Designing a minibinder against YbdF

A phenylalanine sits in a loop of YbdF, an uncharacterized protein from Escherichia coli O157:H7, just after a tryptophan and a proline. The surrounding site includes strands bearing lysines and aliphatic side chains, and another loop with a tyrosine, a histidine and a methionine.

The target sequence is: MDKQSLHETAKRLALELPFVELCWPFGPEFDVFKIGGKIFMLSSELRGVPFINLKSDPQKSLLNQQIYPSIKPGYHMNKKHWISVYPGEEISEALLRDLINDSWNLVVDGLAKRDQKRVRPG

The starting minibinder, 92 residues long, is: MGKEIEKISQRVAKRLKAFLKEEYKKRGLTKDSSAKEKKKLSKEGMKKYRKIINEEVEKSNFSKKEKKKAKKEITKLWEEDGGFFDVNDMLE

This is the structural model for those sequences.
Amino acid sequence: MDKQSLHETAKRLALELPFVELCWPFGPEFDVFKIGGKIFMLSSELRGVPFINLKSDPQKSLLNQQIYPSIKPGYHMNKKHWISVYPGEEISEALLRDLINDSWNLVVDGLAKRDQKRVRPG
Amino acid sequence: MGKEIEKISQRVAKRLKAFLKEEYKKRGLTKDSSAKEKKKLSKEGMKKYRKIINEEVEKSNFSKKEKKKAKKEITKLWEEDGGFFDVNDMLE
């Protein structure tokens, strides 16, 4: 995944998921993607380098950080539960889709059961 | 998020960032400073954040019920949806 494609690809993949809201509660430099009123993805830049923040299971997060050089502890976020994905050849669209879907599901799992039923296909 | 609540949130974020930047300068803090010093400022930032939310929401023309909802929604972004911004990251 190159520098020019990371944000556009992540945005497309996130918006394919049900009931996703895109908003800017921290200013225009942070695209914030929510489900059920909770953030599951944030995108921004650090010194001109794009990154994507995603919620992740702590054990999977540590494993992914060992496997993928472009996956690091969450920038701006709780580092136990969040990762940052940077541009890198090892970051395929398929991997990014899996990470984004995992984040969406983790956040949905934390919603009230009524809200979970509302946002998950039937 | 309603557009007016989003605008309030943006003002809160701007004020919190300005507060933290000034406190870093006053205390001589850098990215290389001890974790203890940075954690102390993070706790003060949480208190300042709550104060800023209250002040910005109270400036609005919202009803009493709408103000309570706005405070809850903005607080949720910072306290429930990923924790607080890491103080060390906000100025980089």
């Amino acid at each position: 995944m190159d520098k020019q494609s990371l944000h556009e690809t992540a945005k497309r993949l996130a918006l394919e998921l049900p009931f996703v809201e895109l908003c800017w509660p921290f200013g225009p430099e942070f695209d914030v993607f929510k489900i059920g009123g909770k953030i599951f993805m944030l995108s921004s830049e650090l010194r001109g380098v794009p990154f994507i923040n995603l919620k992740s299971d702590p054990q999977k997060s540590l494993l992914n950080q060992q496997i993928y050089p472009s996956i690091k502890p969450g920038y701006h976020m709780n580092k136990k539960h969040w990762i940052s994905v940077y541009p890198g050849e090892e970051i395929s669209e398929a991997l990014l889709r899996d990470l984004i879907n995992d984040s969406w599901n983790l956040v949905v799992d934390g919603l009230a059961k009524r809200d979970q039923k509302r946002v998950r296909p039937g | 998020m309603g557009k007016e609540i989003e605008k309030i949130s943006q003002r809160v974020a701007k004020r919190l960032k300005a507060f933290l930047k000034e406190e870093y300068k006053k205390r001589g803090l850098t990215k290389d400073s001890s974790a203890k010093e940075k954690k102390k400022l993070s706790k003060e930032g949480m208190k300042k954040y709550r104060k800023i939310i209250n002040e910005e929401v109270e400036k609005s023309n919202f009803s009493k019920k709408e103000k309570k909802k706005a405070k809850k929604e903005i607080t949720k972004l910072w306290e429930e949806d990923g924790g607080f911004f890491d103080v060390n990251d906000m100025l980089e």

Nothing here is measured at the bench: the structures are predicted, and each effect is judged by a computed interface score.

At the start, Glu6, Ser9 and Gln10 in the binder's first helix hydrogen-bond to the target backbone at Trp24 and Pro25. Its third helix lies against target Phe26, Lys38 and Ile39, and its terminal loop reaches target Tyr75, His76 and Lys79. Each trial makes substitutions in the incumbent, the best binder so far.

1. The first trial combines S9E, L77V and D81A. Ser9 hydrogen-bonds to the backbone of target Pro25; in the third helix, Leu77 covers target Pro25, Phe26 and Ile39, and Asp81 touches target Lys38. Predicted binding is reduced. In a shifted pose, Glu9 trades the hydrogen bond for a salt bridge to target Lys34, Val77 misses Pro25, and Ala81 meets Phe26. A looser hold on the proline may be the cost, though no substitution is isolated.

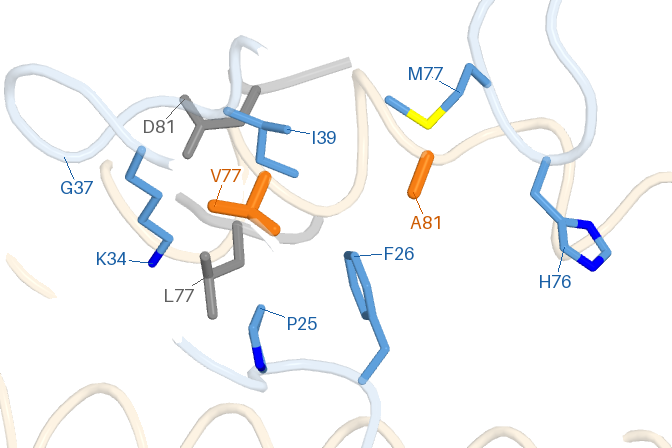
L77V and D81A near target Pro25, Phe26 and Ile39, with old side chains gray, new ones orange and target residues blue. Only one of the repeated predictions is pictured each time, with dashes for its possible hydrogen bonds; the text follows the consensus of the predictions, so the two can differ.

2. Next come W78Y and E79D in the third helix, and D86N in the terminal loop. Trp78 rests on target Phe26, Glu79 has no regular partner, and Asp86 pairs with target Lys79. The variant scores above the start and becomes the incumbent. Tyr78 keeps the Phe26 contact, Asp79 forms a salt bridge with target Lys38, and Asn86 lies against target His76. A smaller ring apparently suffices at position 78, but any of the three could supply the gain.

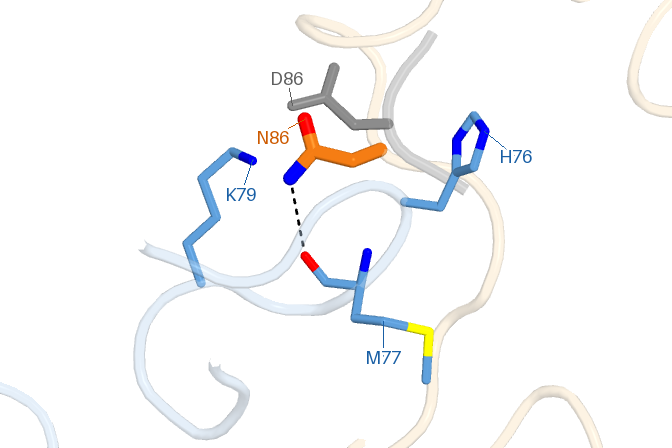
D86N beside target His76, Met77 and Lys79.

3. S9E is now paired with K17S and F84D. Ser9 bonds to target Pro25, Lys17 in the first helix makes no lasting contact, and Phe84 in the terminal loop nestles among target Phe26, Phe30, Leu42, His76 and Met77. The combination is predicted to be deleterious. The binder moves, Glu9 lacks the serine's hydrogen bond, and Asp84 ends up by target Ile39 and Trp82. A carboxylate probably fits poorly in the largely nonpolar pocket that held the ring.

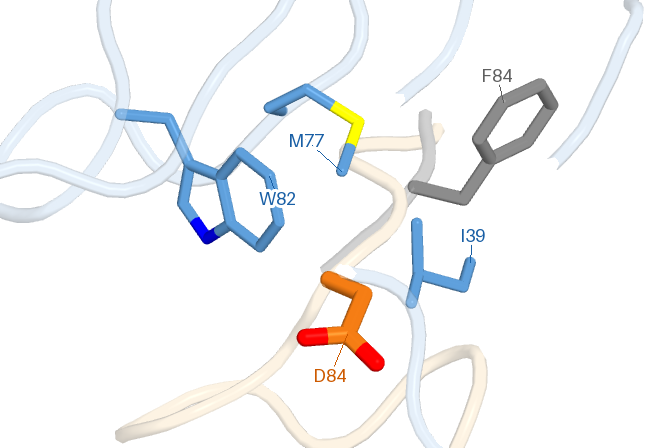
F84D with target Ile39, Met77 and Trp82, the old binder superimposed on the new pose.

4. M1E, E6F and N86Q alter both ends of the chain. The Met1 backbone hydrogen-bonds to target Glu21, Glu6 lies on target Trp24 and bonds to its backbone, and Asn86 touches target His76. The variant scores far below the incumbent. It cannot be placed reliably, so there are no new contacts to interpret. Phenylalanine cannot reproduce a glutamate's side-chain hydrogen bond, which is one possible cause.

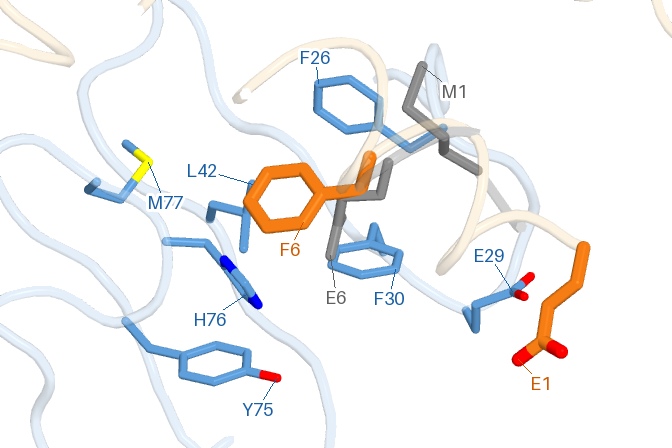
E6F and M1E with target Phe26, Phe30 and His76, the old binder overlaid on the new pose.

5. This trial makes E6D, G83M and D89M. Glu6 holds target Trp24; in the terminal loop, Gly83 grazes target His76 through Asn78, while Asp89 contacts target Tyr75, bonds to the His76 backbone and pairs with Lys79. Predicted binding is greatly reduced. Asp6 keeps its contacts in the altered pose, and Met83 finds no steady partner. Met89 touches target Phe30, Tyr75 and His76 but makes neither polar link, a loss that nonpolar contact may not repay.

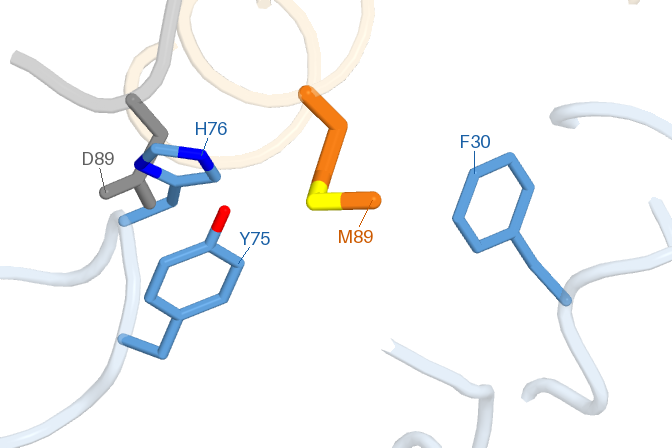
D89M with target Phe30, Tyr75 and His76, the old binder superimposed on the new pose.

6. S9M, D81S and F84L go in together. Ser9 bonds to target Pro25, Asp81 now has a salt bridge to target Lys55 and a backbone hydrogen bond to Trp82, and Phe84 occupies its pocket. The set is predicted to destabilize the complex severely. No trustworthy pose emerges. Losing both the hydroxyl at position 9 and the ring at 84 could weaken two separate anchors, but that is conjecture.

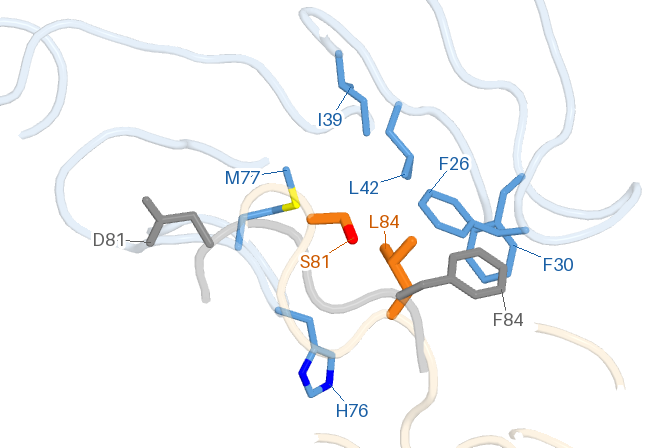
F84L and D81S with target Phe26, Phe30 and Leu42, the old binder overlaid on the new pose.

7. N86Q alone adds a methylene to the amide resting on target His76. Predicted binding is essentially unchanged, and the incumbent stays. With the binder repositioned, Gln86 touches target Phe26 and Phe30 and hydrogen-bonds to Ser44 and the Ser43 backbone, while binder Lys76 lets go of target Gly36 and Gly37. Gains and losses seem to cancel. This also points toward M1E or E6F as the trouble in trial 4.

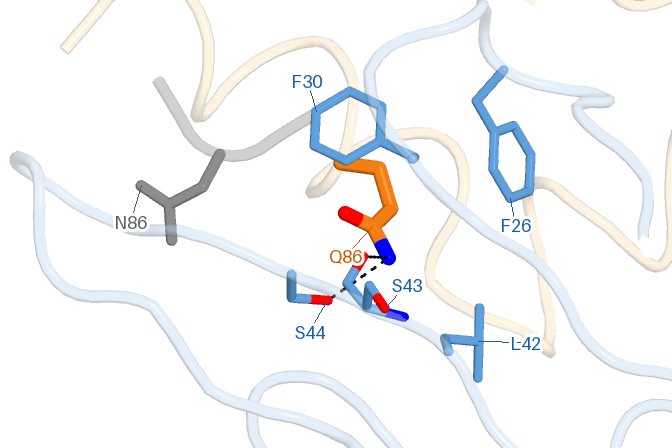
N86Q with target Phe26, Phe30, Ser43 and Ser44, the old binder superimposed on the new pose.

8. Q10L, K76Q and D81Y change the first and third helices. Gln10 hydrogen-bonds to the target backbone at Trp24 and Pro25, Lys76 does so at Gly36, and Asp81 engages target Lys55 and Trp82. The result is inferior by the score. The pose changes, with Leu10 and Gln76 only brushing the target. Tyr81 reaches target Phe26, Phe30, Leu42 and His76 as binder Phe84 loses Leu42, so competition between the rings may compound the lost hydrogen bonds.

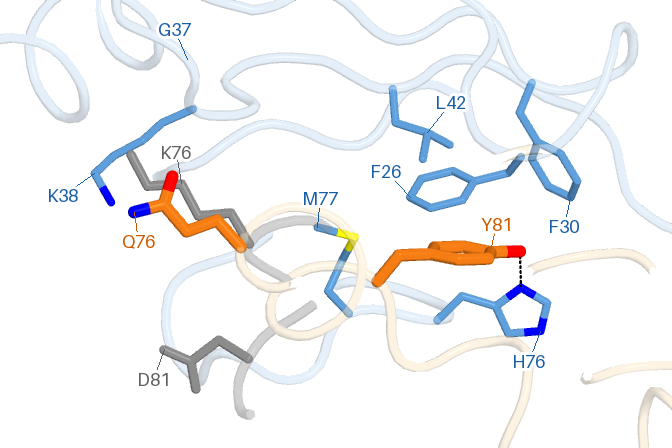
D81Y and K76Q with target Phe26, Lys38, Leu42 and His76, the old binder overlaid on the new pose.

9. D79N, F84E and E92K each alter a charge. Asp79 pairs with target Lys38, Phe84 sits in the pocket, and the terminal Glu92 skims target Arg47 and Tyr75. Together they are predicted to be strongly deleterious. The binder's placement becomes uncertain, so contacts offer no explanation. As in trial 3, an acid replacing the ring at position 84 is a likely suspect.

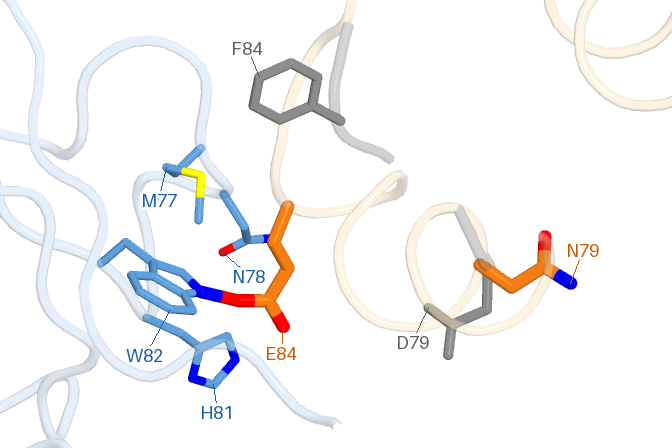
F84E and D79N with target Met77, Asn78 and Trp82, the old binder superimposed on the new pose.

10. The next set is Y24I, N61K and D81N. Binder Tyr24, in the first helix, and Asn61, in a loop, have no steady target partners; Asp81 engages target Lys55 and Trp82. Predicted binding is improved, and all three are carried forward. Asn81 lies against target Met77 and Trp82 and makes a main-chain hydrogen bond with Asn78. A neutral amide may settle more easily against this loop, although the other two substitutions could act through the binder's fold.

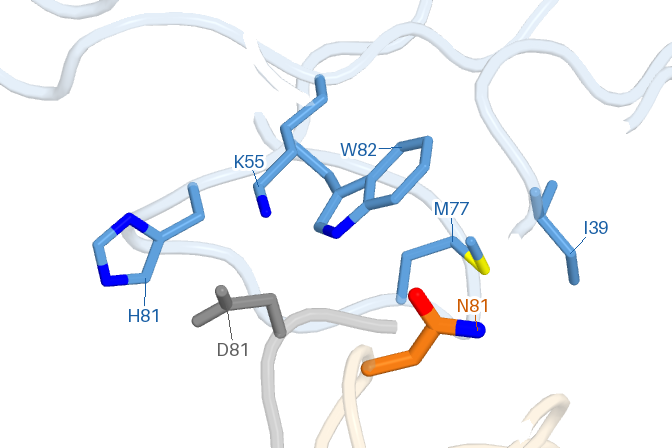
D81N among target Lys55, Met77 and Trp82.

11. F84W enlarges the ring that contacts target Phe26, Phe30, Leu42, His76 and Met77. It scores below the incumbent. Trp84 keeps the first three partners but loses His76 and Met77, and binder Asn81 gives up target Met77, Asn78 and Trp82 for Lys38 and Ile39. The indole seems too bulky to engage both sides of the pocket.

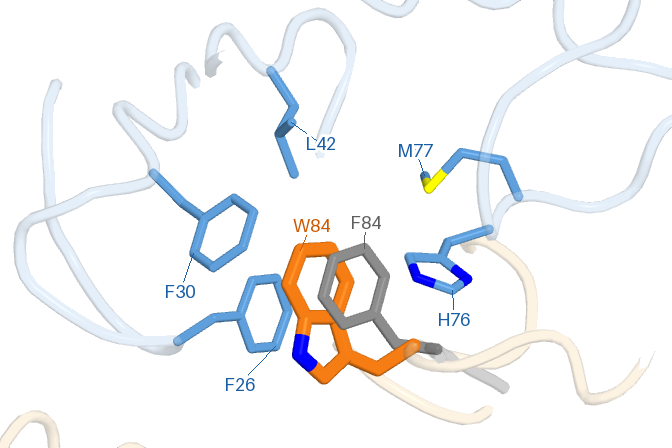
F84W among target Phe26, Phe30, Leu42, His76 and Met77.

12. Q10T, N81M and G83N follow. Gln10 spans target Trp24, Pro25 and Gly27, Asn81 holds target Met77, Asn78 and Trp82, and Gly83 just reaches target His76. The trio is predicted to destabilize the complex. Thr10 preserves the hydrogen bonds but not the Gly27 contact, and the Asn83 backbone bonds to His76. Met81 turns toward target Phe26 and Leu42, dropping the Asn78 bond, while binder Glu80 loses target Lys38. Those polar losses may outweigh the added packing.

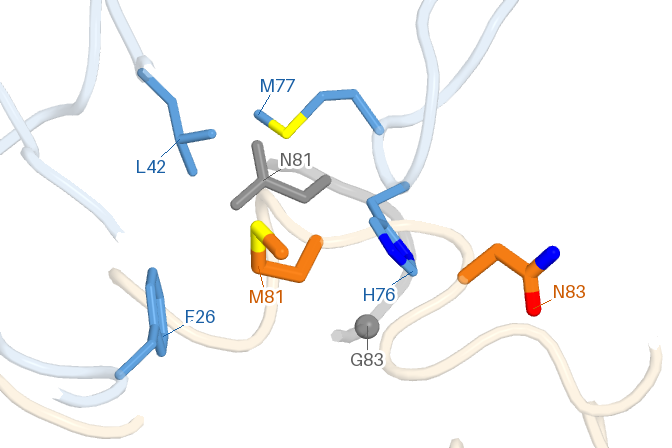
N81M and G83N with target Phe26, Leu42, His76 and Met77, the old binder overlaid on the new pose.

13. K21E reverses a charge in the binder's first helix, where Lys21 has no persistent contact with the target. The variant is superior by the score and becomes the incumbent. The new glutamate has no partner either, though binder Leu77 regains a contact with target Phe26 lost in trial 10. The contacts do not really explain this; better charge balance in a lysine-rich helix is one possibility.

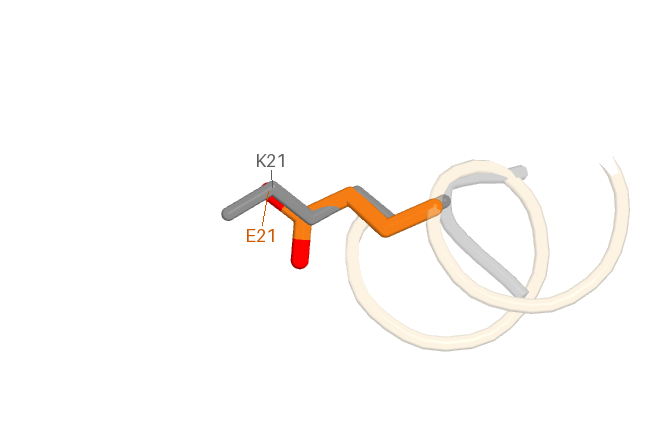
K21E, with no target residue near enough to be drawn.

14. Q10Y puts a ring where Gln10 bonds to the target backbone at Trp24 and Pro25 and touches Gly27. Predicted binding is slightly reduced. Tyr10 keeps the main-chain bond to Pro25 and lies along target Phe26, Gly27 and Pro28, but the Trp24 bond is gone. The extra packing probably makes up for most of that loss.

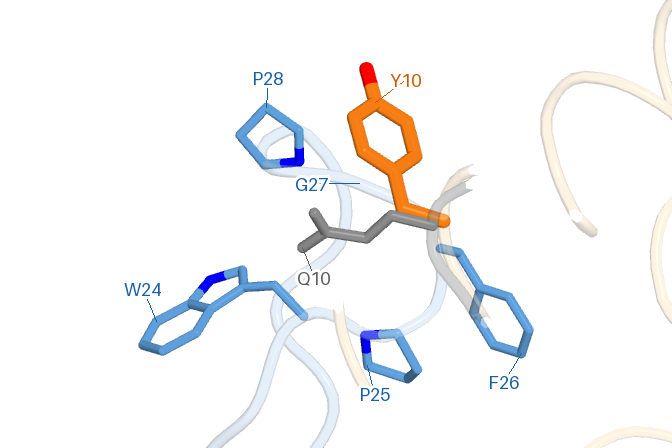
Q10Y beside the target segment from Trp24 to Pro28.

15. D89R replaces the aspartate that touches target Tyr75, bonds to the His76 backbone and pairs with Lys79. This design is far inferior by the score. Arg89 lies against target Phe51 and Tyr75 with neither polar link, and in the displaced pose binder Phe84 loses target Phe26. Since the variant with methionine here loses the same links, the carboxylate likely anchors the loop; repulsion from Lys79 may add to arginine's penalty.

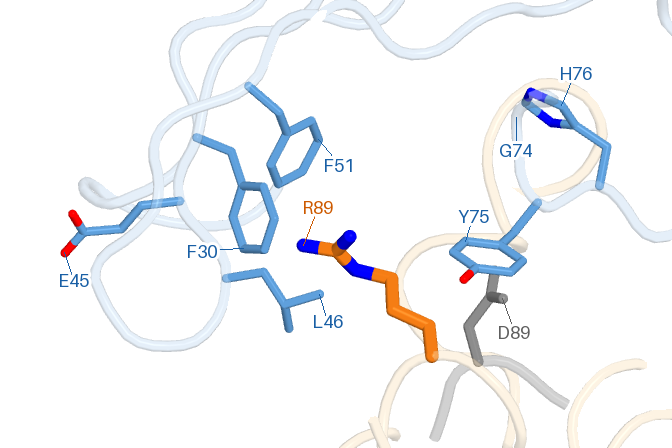
D89R near target Phe51, Tyr75 and His76.

The best design is the incumbent from trial 13, which scores far above the start and carries K21E, Y24I, N61K, W78Y, E79D, D81N and D86N. Its interface is predicted with confidence.

Its sequence is: MGKEIEKISQRVAKRLKAFLEEEIKKRGLTKDSSAKEKKKLSKEGMKKYRKIINEEVEKSKFSKKEKKKAKKEITKLYDENGGFFNVNDMLE

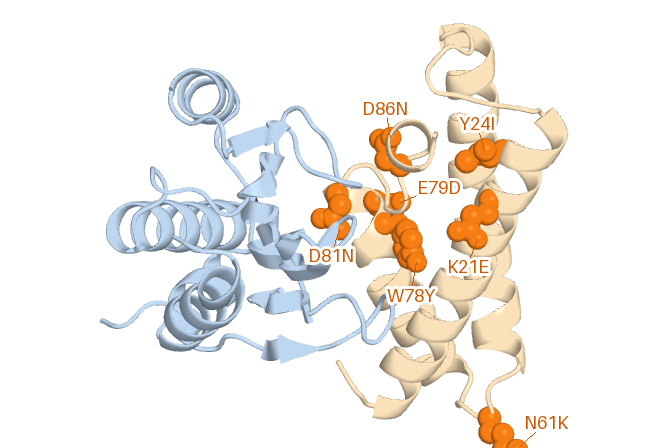
The final complex, with the target pale blue, the binder pale orange and side chains that differ from the start as orange spheres.

The predictions favor a binder that grips both target loops. Along the target backbone at Trp24 and Pro25, they favor hydrogen-bonding side chains, here binder Glu6, Ser9 and Gln10. Around target Phe26 they favor nonpolar and aromatic surface, supplied by binder Ala13, Leu77, Tyr78 and Phe84, the last bridging to target His76 and Met77. Along that second loop, the preferred arrangement has small neutral amides at binder positions 81 and 86, although glutamine is tolerated at 86, and an aspartate at 89 facing target Lys79.

The clearest things to avoid, from single substitutions, are arginine at binder position 89 and tryptophan at 84, with a milder penalty for tyrosine at 10. Acids or leucine at 84, bulky residues at 81 and longer side chains at 9 are also disfavored, though only on the evidence of combined substitutions.